Designing a helical minibinder against a bacterial DUF4760 protein

The target is a bacterial protein containing a DUF4760 domain.

Target sequence: MDTYTFFKDFAGPGAAVIASGVAAWITWRFQQQQLTIAKQQAATAQAAAQTARNKLRYDIWEKRFAKYKVVDQHMSTVALWKPGEKLDLLAYLLEVYDARWLFGPEVEQWLQQDLNKAYNQLYIVMNELANRQDLTDDEKQQVFFAAHMGYLQPMYAQRDELFRPYLSMPFQ

Starting binder: MRRADEMSEAELIEALRSVDERFPALKTLYKRVKAEREAAGGDPDADAEFEDAKSRMSAELNYLLDLYDELRDALARKRAQ

In silico complex, binder last:
């Protein structure tokens, strides 16, 4: 075996070993890149899901707060009643019927039963005062304010306590 | 409409959607009727018609709420199997 043949025989296997090592390194680098891409895609999907959850929470909170403001506005309108004005019970019910889908059963019962009953009592008082032609408007208003203090005034604290758990900001 | 207990889940979902759309329609009708009453001024006949219309709309609202609750309960039972 001459020197040339010996070196020629080992140069071929040496090149094959180097080529295989380069291929293995390239394959490993692609696998690492694929893992990095997969991790980035998973993180992006998780961030998008969190953003969607946050938006849903804000949307629900906005609807809840809007409904609370509607209830507050109706209570204030009743409190500022003047002789000759009529309380529109249907307008109230049309504005609060959907509260059953935004709040718990305690809020729904309060809106449909307790506050609505107070409104019905005040409506009866308004109708009785409309028939009292012996009273001035000031006297009618004083009778109404006494009825309001009995039927509606206690409900402001109840409203705030019942609605508070649903009106907490979902985020900072 | 069939009894809610006899309806499939898909039929219940569609019925609930149909009822849900009637609430805003009722609210829109009320606003229109009220605007017509206000345009009529102090006419006693317009007052009587408005009160009659409100009575009918209140009955419709109560009917829709009862129907919605019945459909929701039936859907919940259907999904619980």
């Amino acid at each position: 075996m001459d020197t040339y043949t010996f070196f020629k025989d080992f140069a071929g296997p040496g090149a094959a070993v180097i080529a295989s090592g380069v291929a293995a390194w390239i394959t490993w680098r692609f696998q690492q890149q694929q893992l990095t891409i997969a991790k980035q895609q998973a993180a992006t999907a998780q961030a998008a899901a969190q953003t969607a959850r946050n938006k849903l929470r804000y949307d629900i909170w906005e609807k809840r707060f809007a409904k609370y403001k509607v209830v507050d506005q109706h209570m204030s309108t009743v409190a500022l009643w003047k002789p000759g004005e009529k309380l529109d019970l249907l307008a109230y019910l049309l504005e609060v019927y959907d509260a059953r889908w935004l709040f718990g059963p305690e809020v729904e019962q309060w809106l449909q039963q307790d506050l609505n009953k107070a409104y019905n009592q005040l409506y009866i008082v308004m109708n009785e005062l409309a028939n009292r032609q012996d009273l001035t408007d000031d006297e009618k208003q004083q009778v109404f304010f006494a009825a309001h203090m009995g039927y509606l005034q206690p409900m402001y604290a109840q409203r705030d306590e019942l609605f508070r758990p649903y009106l907490s900001m979902p985020f900072q | 409409m069939r009894r809610a207990d006899e309806m499939s889940e898909a039929e219940l979902i569609e019925a609930l959607r149909s009822v849900d759309e009637r609430f805003p329609a009722l609210k829109t009708l009320y606003k229109r009727v009220k605007a017509e009453r206000e345009a009529a001024g102090g006419d006693p006949d317009a007052d009587a018609e408005f009160e009659d219309a409100k009575s009918r709309m209140s009955a419709e609202l109560n009917y829709l709420l009862d129907l919605y609750d019945e459909l929701r309960d039936a859907l919940a039972r259907k999904r619980a199997q």

The target's site is mostly helical. It offers nonpolar Leu90, Ala91, Leu93 and Leu94, aromatic Tyr97 and Trp101, and polar Glu95, Arg100, Glu108 and Gln112, with Asp88 in a loop. The binder faces it with two helices and has 81 residues, so all higher residue numbers below belong to the target.

All structures and binding outcomes here are computational predictions, not measurements. Each variant changes the binder and is compared with the parent sequence, the best design up to that point.

1. L61W with L65I, both in helix 2, ranks worse. Trp61 covers the same target residues as leucine: Leu93, Leu94 and Tyr97. Leu65 lies against Tyr97 and Arg100, whereas isoleucine only grazes the target, and binder Phe23 and Tyr68 both lose Trp101. Either change could be responsible, and neither is kept.

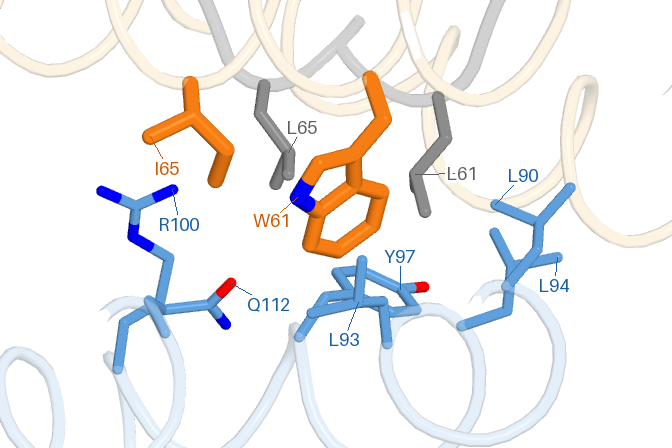
L61W and L65I near target Leu93, Leu94, Tyr97 and Arg100, with old side chains gray, new ones orange and target residues blue. The close-ups each come from a single predicted structure, whose polar contacts are dashed; the text follows the consensus of the predictions, so the two can differ.

2. K27M in helix 1 with F50R in helix 2 is strongly disfavored by the calculation. The variant has no reliable pose. Methionine cannot replace the salt bridge from Lys27 to target Glu95, a plausible cost, although an effect of replacing Phe50, which only brushes Asp88, cannot be excluded.

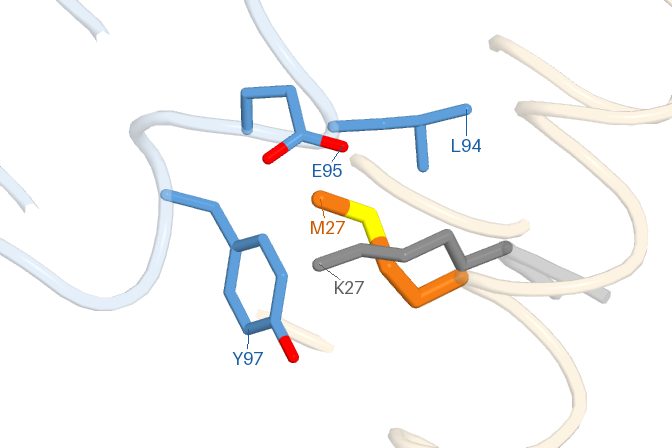
K27M laid onto the parent's pose, beside target Leu94, Glu95 and Tyr97.

3. K27R with E51Q underperforms in silico. Arginine keeps the positive charge but trades the Glu95 salt bridge for packing on Leu94 and hydrogen bonds to its backbone and to Tyr97. In helix 2, position 51 loses a marginal contact with Lys86, and Lys54 and Met57 leave Leu90. New salt bridges from binder Lys31 and Lys34 apparently do not compensate.

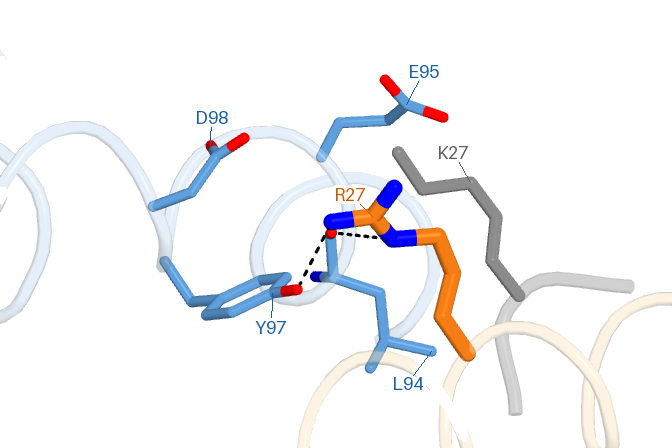
K27R with target Leu94, Glu95, Tyr97 and Asp98.

4. F50M with E51L is expected to reduce affinity. The original residues skim target Asp88 and Lys86, and neither replacement makes a lasting contact. Binder Lys34 gains a salt bridge to Asp88, so the contacts do not readily explain the decline.

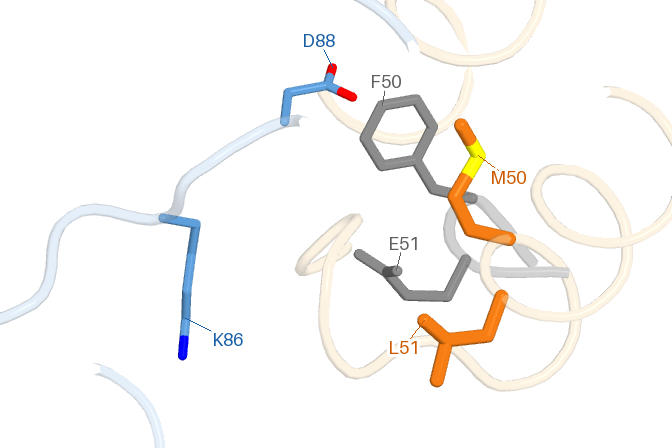
F50M and E51L near target Lys86 and Asp88.

5. Y30F in helix 1 with M57Y in helix 2 ranks far worse, and no dependable pose emerges. In the parent, Tyr30 hydrogen-bonds to target Asp88 and rests on Leu90, Ala91 and Leu94, while Met57 meets Leu90. Phenylalanine lacks the bonding hydroxyl, and tyrosine at 57 may crowd the interface, but these effects cannot be separated.

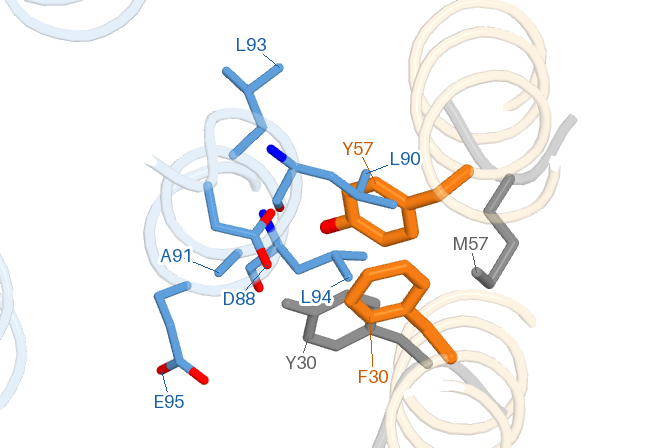
Y30F and M57Y laid onto the parent's pose, near target Asp88, Leu90, Ala91 and Leu94.

6. D69A, in helix 2, is predicted to be harmful. Alanine gives up the salt bridge to target Arg100, which pairs with binder Asp20 instead. Phe23 and Tyr68 also lose Trp101, so the cost may lie in this wider rearrangement. The starting design remains the parent.

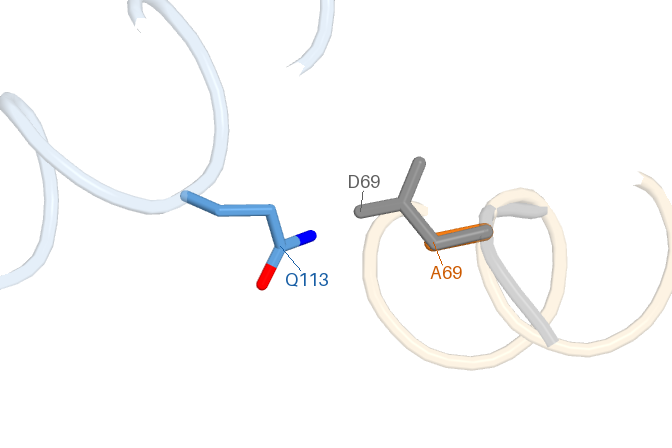
D69A with the old binder laid onto the new pose, near target Gln113.

7. F23Q in helix 1 with Y68F in helix 2 is favored by the calculation. Phe23 packs on target Tyr97 and Trp101, while glutamine retains Tyr97 and hydrogen-bonds to Arg100. Phe68 keeps tyrosine's contact with Trp101 and adds Arg100, and binder Asp20 now hydrogen-bonds to Trp101. This mix of polar and aromatic partners seems to outweigh the loss of the Asp69 salt bridge. Both changes enter the parent sequence.

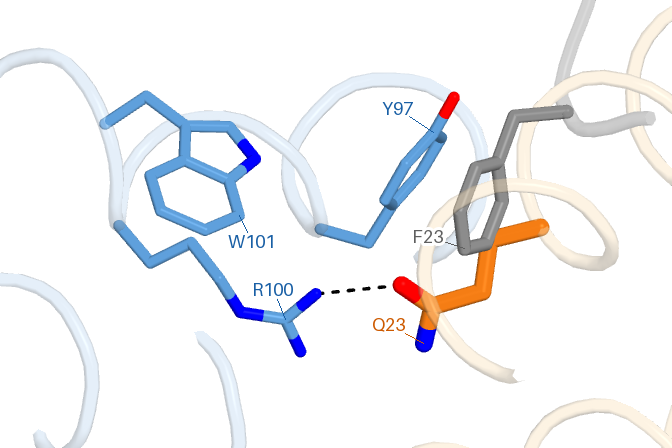
F23Q with target Tyr97, Arg100 and Trp101.

8. L26E in helix 1 with L65M is expected to reduce affinity sharply. Position 26 only grazes target Leu94 either way, but now brings a charge toward a nonpolar surface, which may be costly. Met65 packs on Leu93 and Gln112, improving on leucine's faint contacts, while binder Tyr30 loses Ala91. The cause is not isolated.

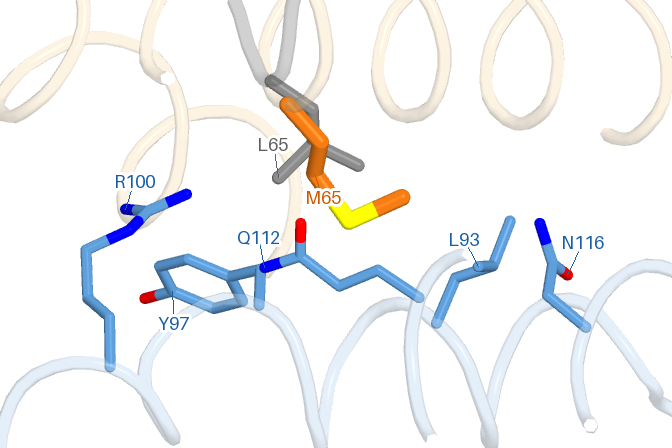
L65M among target Leu93, Tyr97, Arg100 and Gln112.

9. L61D ranks far worse, leaving no credible pose. Leu61 sits against target Leu90, Leu93 and Leu94. A short, charged aspartate would probably shed water there without finding a polar partner, while also giving up hydrophobic packing.

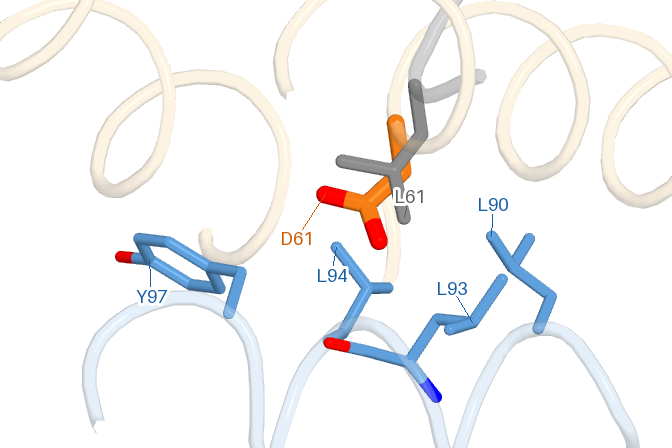
L61D laid onto the parent's pose, facing target Leu90, Leu93, Leu94 and Tyr97.

10. A48E with S55E is predicted to be harmless but brings no gain. Neither helix 2 position has a persistent target contact before or after, which probably explains why the added charges are tolerated. The parent is unchanged.

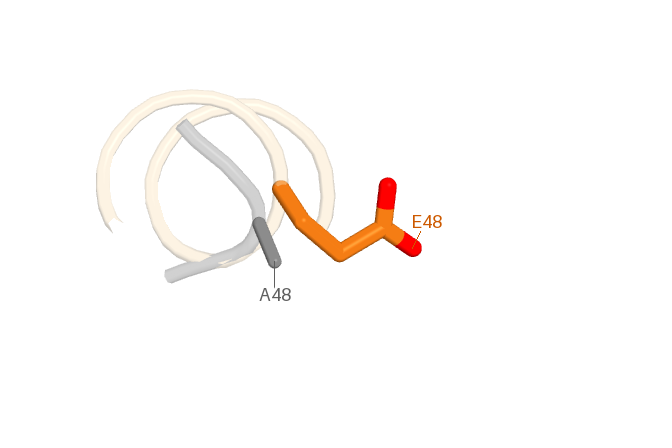
A48E, with no target residue close enough to draw.

11. L61F is expected to enhance affinity. Phenylalanine keeps leucine's contacts with target Leu90, Leu93 and Leu94 and extends to Tyr97, while binder Ser58 settles against Leu90. Its flat nonpolar ring appears to fill this patch well. Size alone may not suffice, since variant 1 ranks worse with tryptophan here, albeit with a second change and another parent. Phe61 is carried forward.

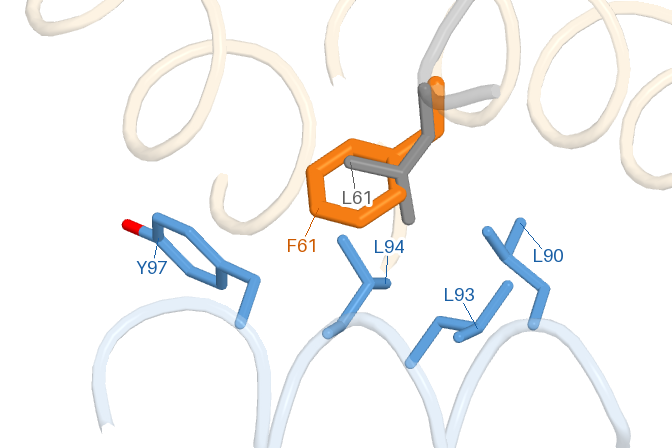
L61F against target Leu90, Leu93, Leu94 and Tyr97.

12. L65W underperforms in silico. Tryptophan exchanges leucine's contact with target Leu93 for Tyr97, Arg100, Glu108 and Gln112, and binder Ser58 loses Leu90. The large ring may be poorly suited to these largely polar neighbors, so broader contact need not mean a better design.

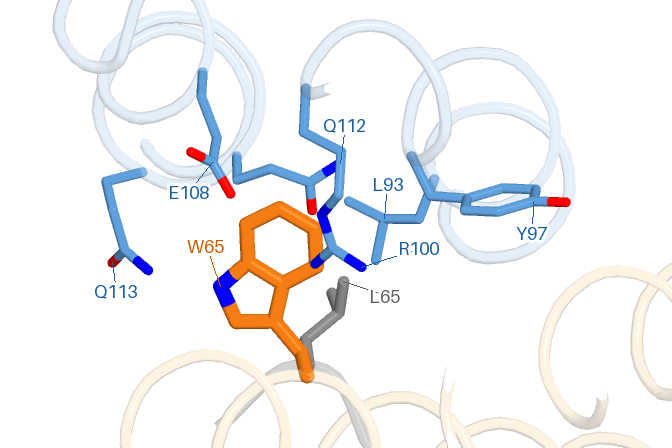
L65W among target Leu93, Tyr97, Arg100, Glu108 and Gln112.

13. K27Y with K54R is disfavored by the calculation. In the parent, Lys27 forms a salt bridge with target Glu95, and Lys54 forms one with Asp88. Tyr27 keeps the Leu94 contact but offers Glu95 a neutral hydrogen bond, and Arg54 retains only Leu90. Losing both charge pairs is a likely explanation.

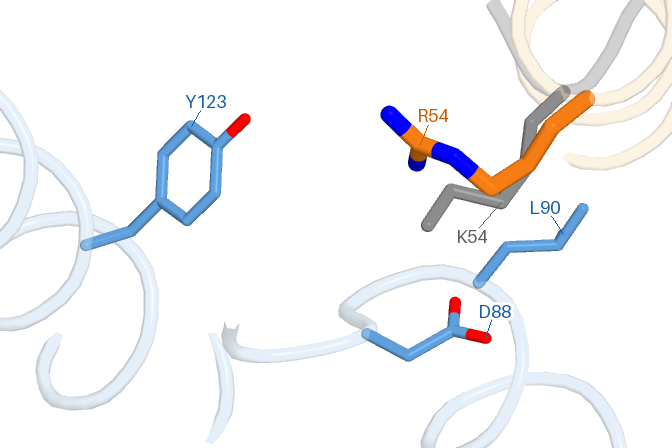
K54R near target Asp88, Leu90 and Tyr123.

14. P24G in helix 1 with M57I outperforms the parent in silico. Proline scarcely meets target Tyr97, whereas glycine, lacking a side chain, forms a backbone hydrogen bond with it. Ile57 packs on Leu90, which methionine only skims in this parent, although Phe61 lets go of it. Binder Lys34 gains a salt bridge to Asp88. Either change may contribute, and both join the parent sequence.

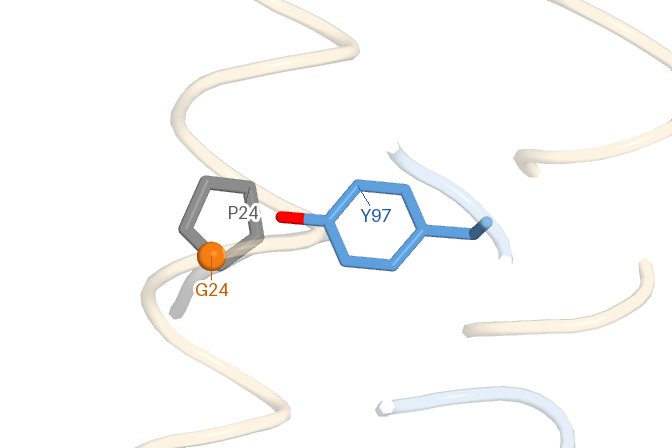
P24G beside target Tyr97.

15. K34Y in helix 1 with N62A in helix 2 ranks about the same and is not adopted. Tyr34 abandons the salt bridge to target Asp88, and Ala62 loses a faint contact with Leu93. That bridge seems dispensable, perhaps because Tyr30 and Lys54 also engage Asp88.

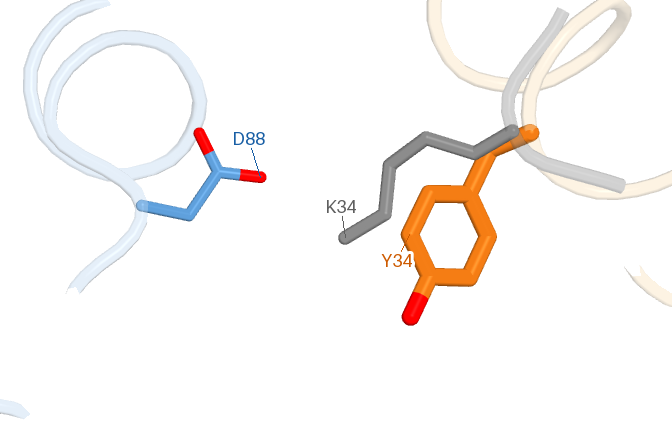
K34Y near target Asp88.

16. I57V with L65T is expected to leave affinity essentially unchanged. Valine, also branched and nonpolar, preserves the packing on target Leu90. Threonine drops only leucine's glancing contacts with Tyr97, Arg100 and Gln112, suggesting that position 65 contributes little in this parent. Neither change is kept.

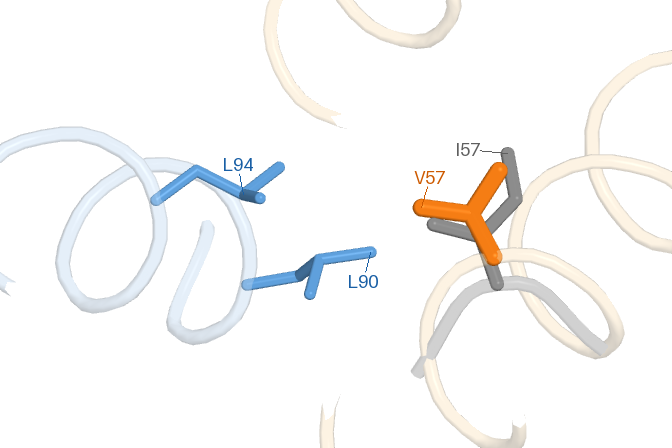
I57V beside target Leu90 and Leu94.

The best design is variant 14, carrying F23Q, P24G, M57I, L61F and Y68F. It ranks far better than the starting binder, and its interface is predicted with confidence.

Final sequence: MRRADEMSEAELIEALRSVDERQGALKTLYKRVKAEREAAGGDPDADAEFEDAKSRISAEFNYLLDLFDELRDALARKRAQ

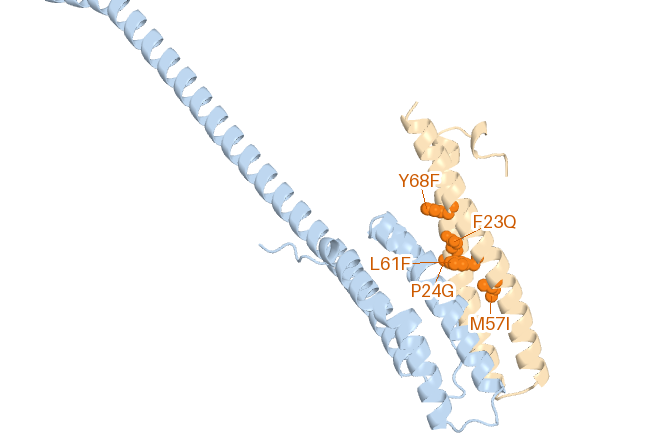
The final complex, with the target pale blue, the binder pale orange and side chains differing from the start as orange spheres.

The predictions favor a nonpolar center: phenylalanine at binder position 61 against target Leu93, Leu94 and Tyr97, isoleucine or valine at 57 against Leu90, and tyrosine at 30 spanning Leu90 and Leu94 and bonding to Asp88. Around it, they favor lysines at 27 and 54 for Glu95 and Asp88. The aromatic end of the site is met by Gly24 and Gln23 at Tyr97, and by Asp20 and Phe68 at Arg100 and Trp101, with Gln23 also bonding to Arg100 and Arg72 pairing with Glu108. Several of these preferences rest on paired changes or on contacts alone.

The calculations argue against aspartate at 61, tryptophan at 65 and, in the starting design, alanine at 69, and less directly against charge at 26 or replacing Lys27 or Tyr30. Positions 34, 48, 55 and 62 appear tolerant of the changes tried.